# Stepwise mutation of a nanobody against a *Heligmosomoides polygyrus* protein

The target was an anticodon-binding domain-containing protein from *Heligmosomoides polygyrus*.

Target sequence: MRPLVAPIKCSVLPISANERLNPIIDAVREELARYDLSYRVDDSAGSIGRRYARTDEIGIPFGVTVDFESEKEPWTVTLRHAESMEQIRLDLTELGSVVSALVSERMDWKTAQQKYPKFEAKSD

Starting nanobody, numbered sequentially rather than by an antibody scheme: QVQLVESGGGLVQAGGSLRLSCGASGTTEPALYMGWYRQASGKQRELVASINRSGSTYYADSVKGRFTISRDNAKNTVYLQMNSLKPEDTAVYYCKAYLYISGPLHSYWGQGTQVTVSS

The predicted pose of the binder on its target:
């Protein structure tokens, strides 16, 4: 589904239930809300891969993952593009503007990939 | 110009209390996030406590039950009440905030305030 017409723009996916990630998860929620980007938090049990698959199945175009690297200063997140299954890592302070630009088609995914480090999730 | 100004550090005996304050100036809306971090000599900086705009808090296990974070949104100020202080709490305490300034989000650190707990 094109991001522009998707009802929910982002899944927010904590890598762990550990509460140490909560401040960053809350900041991600506030940043997305600031840019009027609808989201849902997927903190369900199971692997990150299953949660990516669930995000894809329900037509959510972007996944935002908070991992333990995120809590290193400055805070970062990963952003997954569902259509390509590719991911980047970016500073939290840029998340809202980047996702907003991608959803509105002011920026394409290839441009985002050129600006930010690629993130490759480890298999198994 | 945005500035974070910490105050309230000092020397205190074990079992005592201190109250840290951190005010954010140069902003027009409440901070998205305000947090207290500490760095003991030879150690990495660690998150001690944080509070988001809605008032939700987080505490490191080492300070739960002893420290309380609170905020005053009108003053854009965060407080850390530190009770039952231990020598292990000795560190430089830093305030951090995430603030929306003229649209975009930015992060800021204070200069730090020394807390020393004697046995």

Nothing was measured experimentally; all structures and effects on binding were computed.

## Step 1

Within the binder, p.Arg53Asn with p.Ser107Ala left predicted affinity about the same, and the starting design remained the incumbent. In CDR2, Arg53 had lain near the like-charged target Arg34, whereas Asn53 only grazed target Glu30. CDR3 position 107 brushed target Thr93 as either residue. Any relief of repulsion may have been offset by binder Tyr33 losing its packing against target Pro23.

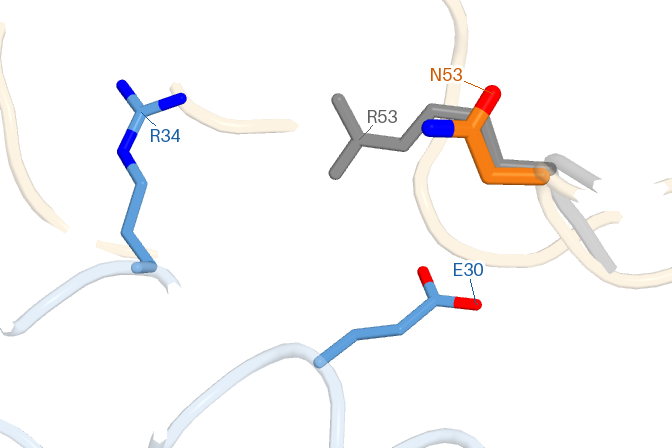
Position of p.Arg53Asn near target Glu30 and Arg34, with the old side chain gray, the new one orange and target residues blue. In every panel, a dashed line is a polar contact in that particular model; the text goes by what most predictions agree on, which may be fewer bonds.

## Step 2

On this prediction, p.Asn52Phe with p.Ser107Tyr made binding far weaker. In CDR2, Phe52 traded a hydrogen bond to target Asp26 for packing against target Pro23, Asp26 and Ala27, perhaps covering a carboxylate without offering it a polar partner. Binder Tyr107 reached target Pro74 and Thr93, while binder Tyr33 lost target Pro23.

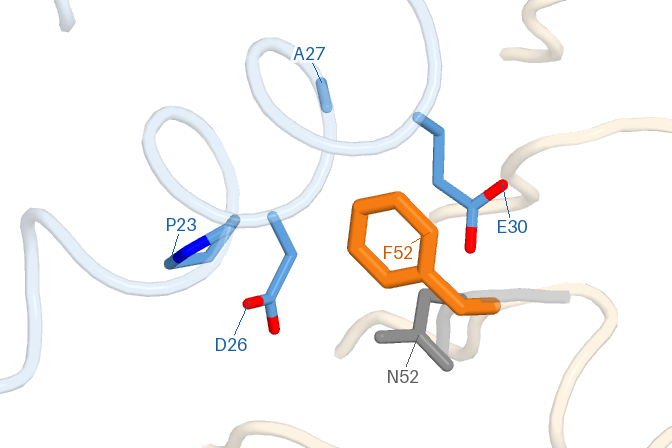
Close-up of p.Asn52Phe with target Pro23, Asp26, Ala27 and Glu30.

## Step 3

When it came to p.Ser56Leu with p.Leu105Asn, modelled binding became much worse. Ser56 in CDR2 had skimmed target Asp26, and Leu105 in CDR3 had rested on target Thr93. The variant could not be placed reliably, so no new contacts were available to explain the decline.

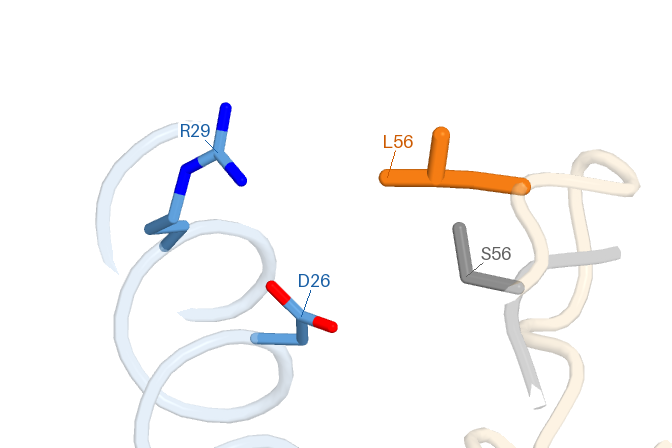
Site of p.Ser56Leu with target Asp26 and Arg29.

## Step 4

The pair p.Leu32Arg and p.Ser54Asp was predicted to be a major setback. Leu32 in CDR1 had packed against Ala27 and Glu30 on a target helix, while Ser54 in CDR2 had lacked a stable partner. No dependable binding geometry emerged. A long, charged arginine may have fitted poorly against the helix, but the aspartate could also have been responsible.

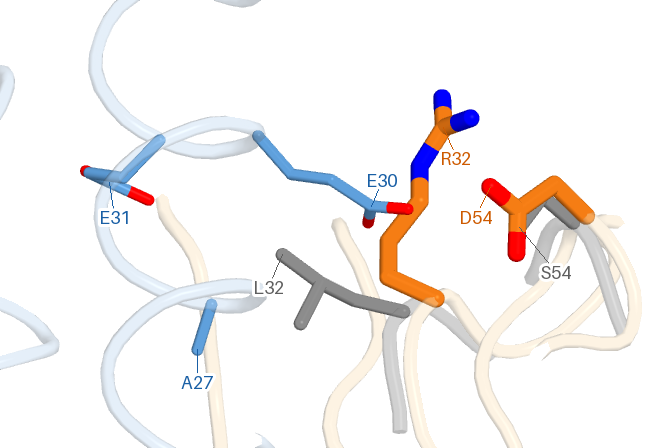
Sites of p.Leu32Arg and p.Ser54Asp with target Ala27, Glu30 and Glu31.

## Step 5

The variant carrying p.Tyr98Ile and p.Tyr100Asp was expected to associate far less readily than the incumbent. In CDR3, Tyr98 had contacted target Trp75, Leu92 and Thr93, while Tyr100 had hydrogen-bonded to target Glu31 and lain against target Arg34. The new complex was too uncertain to interpret, although Asp100 plausibly brought an unwelcome negative charge near that glutamate.

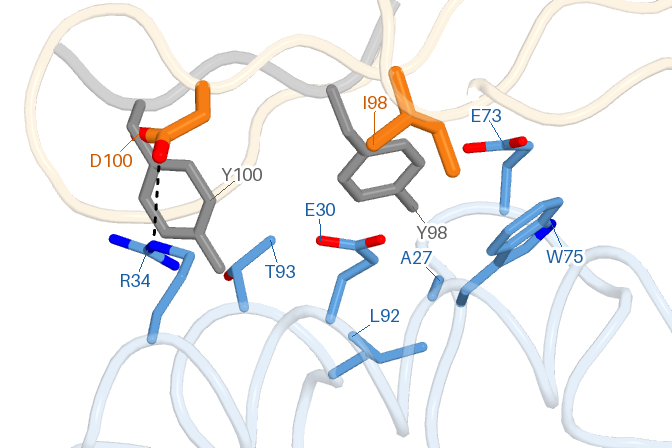
Sites of p.Tyr98Ile and p.Tyr100Asp with target residues including Arg34, Trp75, Leu92 and Thr93.

## Step 6

Within the binder, p.Leu32Phe with p.Tyr98Pro sharply decreased predicted affinity. Phe32 preserved the packing against target Ala27 and Glu30. Pro98, however, gave up target Trp75, Leu92 and Thr93, and binder Lys96 stopped packing against target Glu73. Proline, which restricts the backbone and lacks an amide hydrogen, may have distorted CDR3.

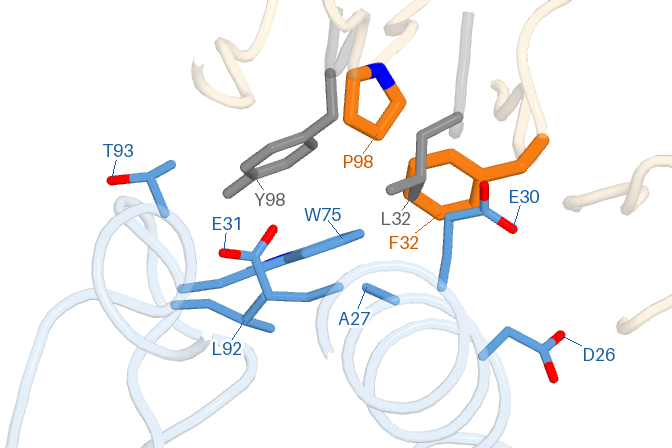
Close-up of p.Leu32Phe and p.Tyr98Pro with target residues including Ala27, Glu30 and Trp75.

## Step 7

As modelled, p.Tyr98Ile with p.Pro104Thr made binding much weaker. Binder Ile98 kept target Trp75 but lost target Leu92 and Thr93, and Thr104 lost proline's faint contact with target Tyr35. Either a β-branched residue at 98 or removal of the rigid proline could have unsettled CDR3.

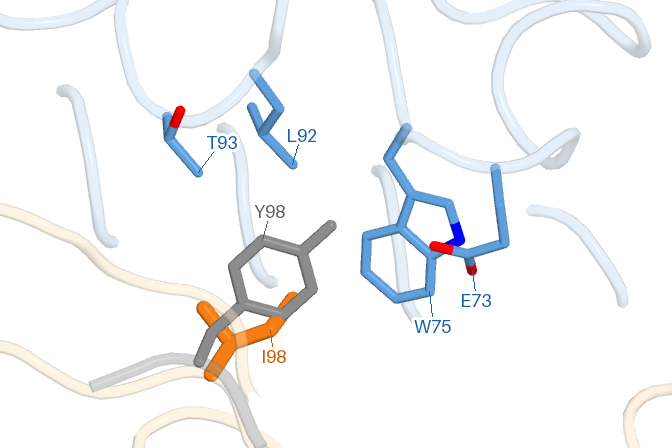
Close-up of p.Tyr98Ile with target Glu73, Trp75, Leu92 and Thr93.

## Step 8

With p.Arg53Asn and p.Tyr98Phe, predicted binding got worse. Binder Asn53 again left target Arg34 and grazed target Glu30, and binder Tyr33 again lost target Pro23. Phe98, lacking the hydroxyl, retained only target Trp75. Since Asn53 had been tolerated in step 1, suspicion fell on Phe98, although it was not tested alone.

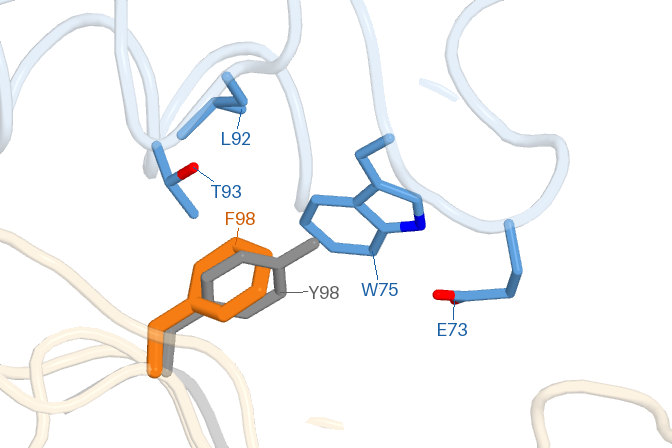
Close-up of p.Tyr98Phe with target Glu73, Trp75, Leu92 and Thr93.

## Step 9

The CDR3 pair p.Gly103Glu and p.Leu105Thr was likely a wash for predicted binding and was not retained. Where glycine had brushed target Arg34, Glu103 lay against target Tyr35 and Ser97. Thr105 kept target Thr93 and hydrogen-bonded to target Glu31, possibly compensating for the bond that binder Tyr100 lost there. Binder Asn52 switched its hydrogen bond from target Asp26 to Glu30, suggesting some freedom in the polar network.

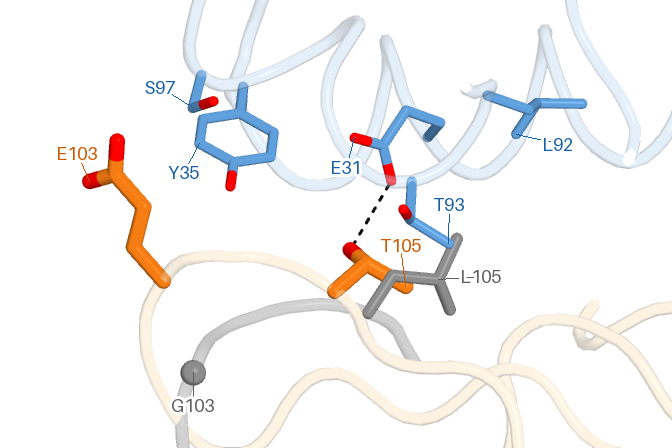
Close-up of p.Leu105Thr and p.Gly103Glu with target residues including Glu31, Tyr35, Thr93 and Ser97.

## Step 10

The variant bearing p.Tyr33Ser and p.Leu105Met was predicted to associate much less readily than the incumbent. In CDR1, Ser33 kept target Trp75 but lost target Pro23, which binder Ser50 now contacted. Met105 touched target Glu31 as well as Thr93, and binder Tyr98 gained a hydrogen bond to the backbone of target Trp75. These additions may not have replaced the broad surface of an aromatic ring.

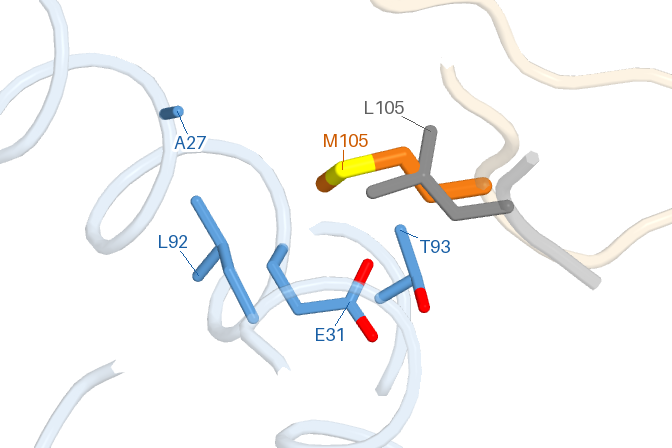
Close-up of p.Leu105Met with target Ala27, Glu31, Leu92 and Thr93.

## Step 11

Within the binder, p.Leu32Val with p.Ser107Ala increased predicted affinity, and this variant became the incumbent. Val32 packed against target Ala27 and Glu30 as leucine had, and Ala107, like serine, scarcely reached target Thr93. The contacts therefore did not explain the gain. Compact valine may have suited the helix surface, but neither mutation was isolated.

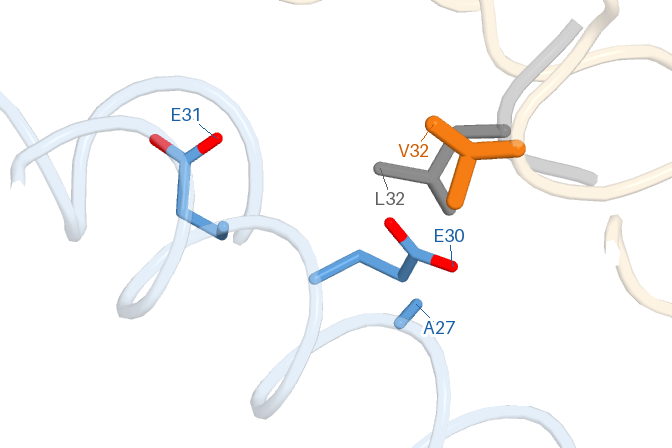
Close-up of p.Leu32Val with target Ala27, Glu30 and Glu31.

## Step 12

On this prediction, p.Tyr100Gln with p.Leu105Tyr made binding far weaker than that of the new incumbent. Binder Tyr100 had engaged target Glu31 and Arg34, and binder Leu105 target Thr93. The variant had no trustworthy placement, leaving the lost ring at 100 and the added bulk at 105 as possible causes.

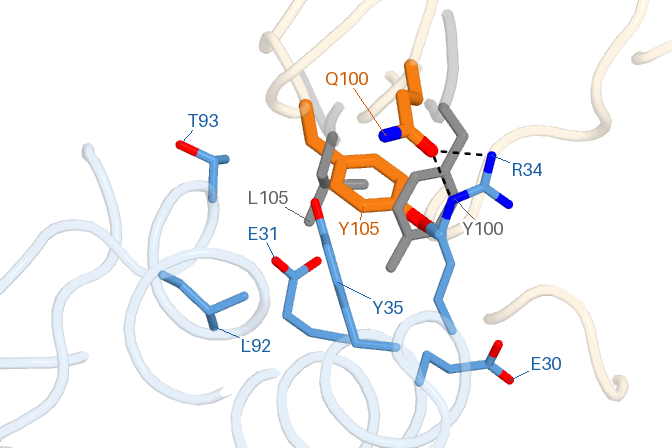
Sites of p.Leu105Tyr and p.Tyr100Gln with target residues including Glu31, Arg34 and Thr93.

## Step 13

As for p.Glu29Val with p.Tyr100Val, computed binding became much worse. In CDR1, Val29 forfeited the salt bridge to target Arg34. Val100 still lay against that arginine, but its side chain could not hydrogen-bond to target Glu31. A new backbone hydrogen bond from binder Gly103 to target Arg34 apparently did not make up for these polar losses.

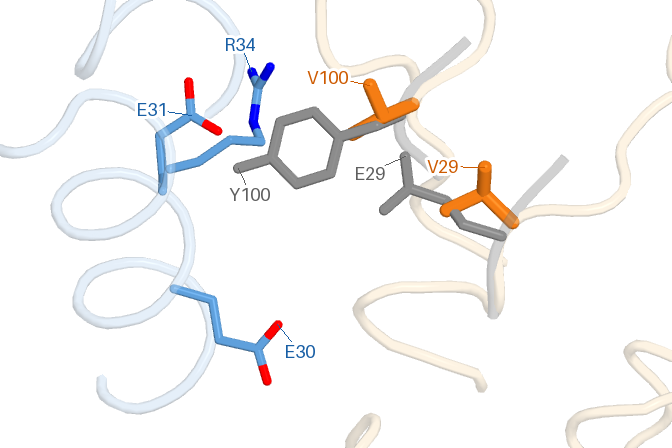
Close-up of p.Tyr100Val and p.Glu29Val with target Glu30, Glu31 and Arg34.

## Step 14

The CDR3 pair p.Gly103Asp and p.His106Tyr was a large predicted setback. Position 103 shifted its marginal contact from target Arg34 to Tyr35, position 106 still only skimmed target Thr93, and binder Ser102 gained a backbone hydrogen bond to target Arg34. These small differences did not account for the result.

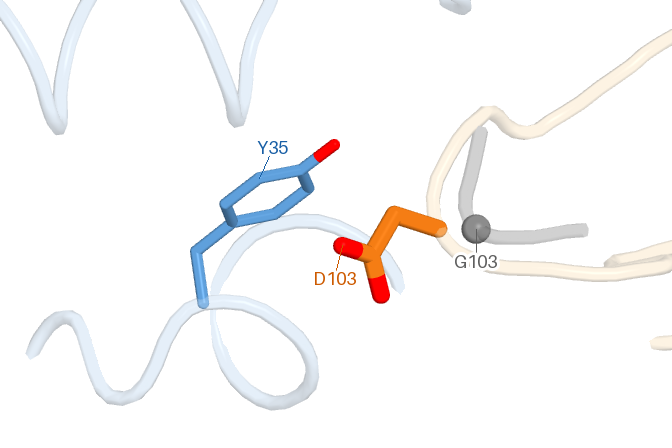
Close-up of p.Gly103Asp with target Tyr35.

## Step 15

The variant with p.Ser56Asn and p.Tyr58Ala was expected to associate less readily than the incumbent. In CDR2, Tyr58 had spanned target Glu19, Arg20 and Pro23, whereas alanine reached only the proline. Position 56 gained a glancing contact with target Asp26, probably too little to replace the ring's packing.

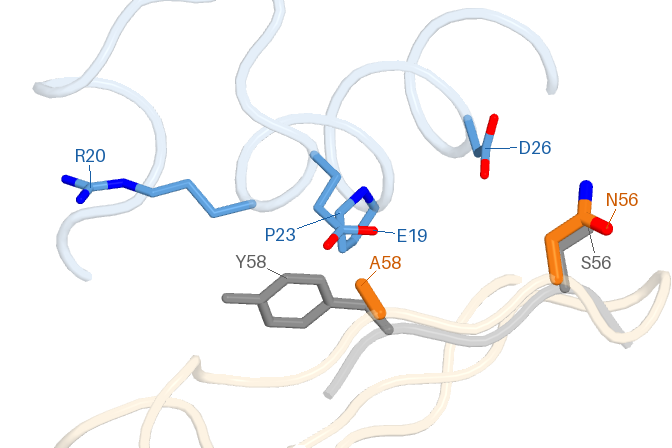
Close-up of p.Tyr58Ala and p.Ser56Asn with target Glu19, Arg20, Pro23 and Asp26.

## Step 16

Within the binder, p.Arg53Gly with p.Tyr98Leu increased predicted affinity, and both were kept. In the incumbent, Arg53 had formed a salt bridge with target Glu30 while lying near target Arg34; glycine removed both attraction and repulsion. Leu98 held target Trp75 but lost target Thr93, and binder Val32 lost target Ala27 and Glu30. Lost contacts alone could not explain the gain. Charge relief, a more flexible CDR2 or leucine's particular shape may have contributed.

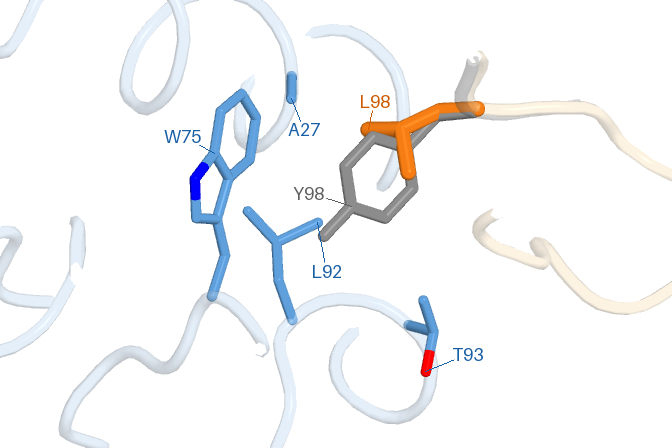
Close-up of p.Tyr98Leu with target Ala27, Trp75, Leu92 and Thr93.

## Final design and target preferences

The best design overall carried p.Leu32Val, p.Arg53Gly, p.Tyr98Leu and p.Ser107Ala. It was predicted to bind better than the starting nanobody, through a confidently modelled interface.

Final sequence: QVQLVESGGGLVQAGGSLRLSCGASGTTEPAVYMGWYRQASGKQRELVASINGSGSTYYADSVKGRFTISRDNAKNTVYLQMNSLKPEDTAVYYCKALLYISGPLHAYWGQGTQVTVSS

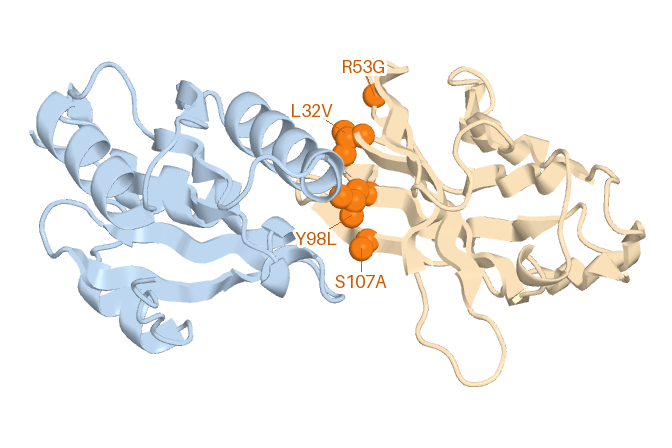
The whole final complex, with the target pale blue, the binder pale orange and side chains that differ from the start as orange spheres.

The predictions favored aromatic binder residues against the target's helical face: Tyr33 on target Pro23 and the loop residue Trp75, Tyr58 across target Glu19, Arg20 and Pro23, and Tyr100 at target Glu31 and Arg34. They also favored keeping polar partners, with binder Glu29 opposite target Arg34 and binder Asn52 opposite target Asp26. Salt bridges from binder Lys64 to target Glu19 and from binder Lys96 to target Glu73 persisted, as did binder Trp109 against target Glu73, but these positions were never varied.

Elsewhere in the binder, the preferred combination had compact Val32 and Ala107, uncharged Gly53, Leu98 against target Trp75 and Leu105 against target Thr93, where threonine was also tolerated. Because mutations always came in pairs, individual preferences remained inferences. The predictions disfavored designs that removed the rings at 33, 58 or 100, made 29 or 52 hydrophobic, enlarged 32, or placed isoleucine, proline or phenylalanine at 98.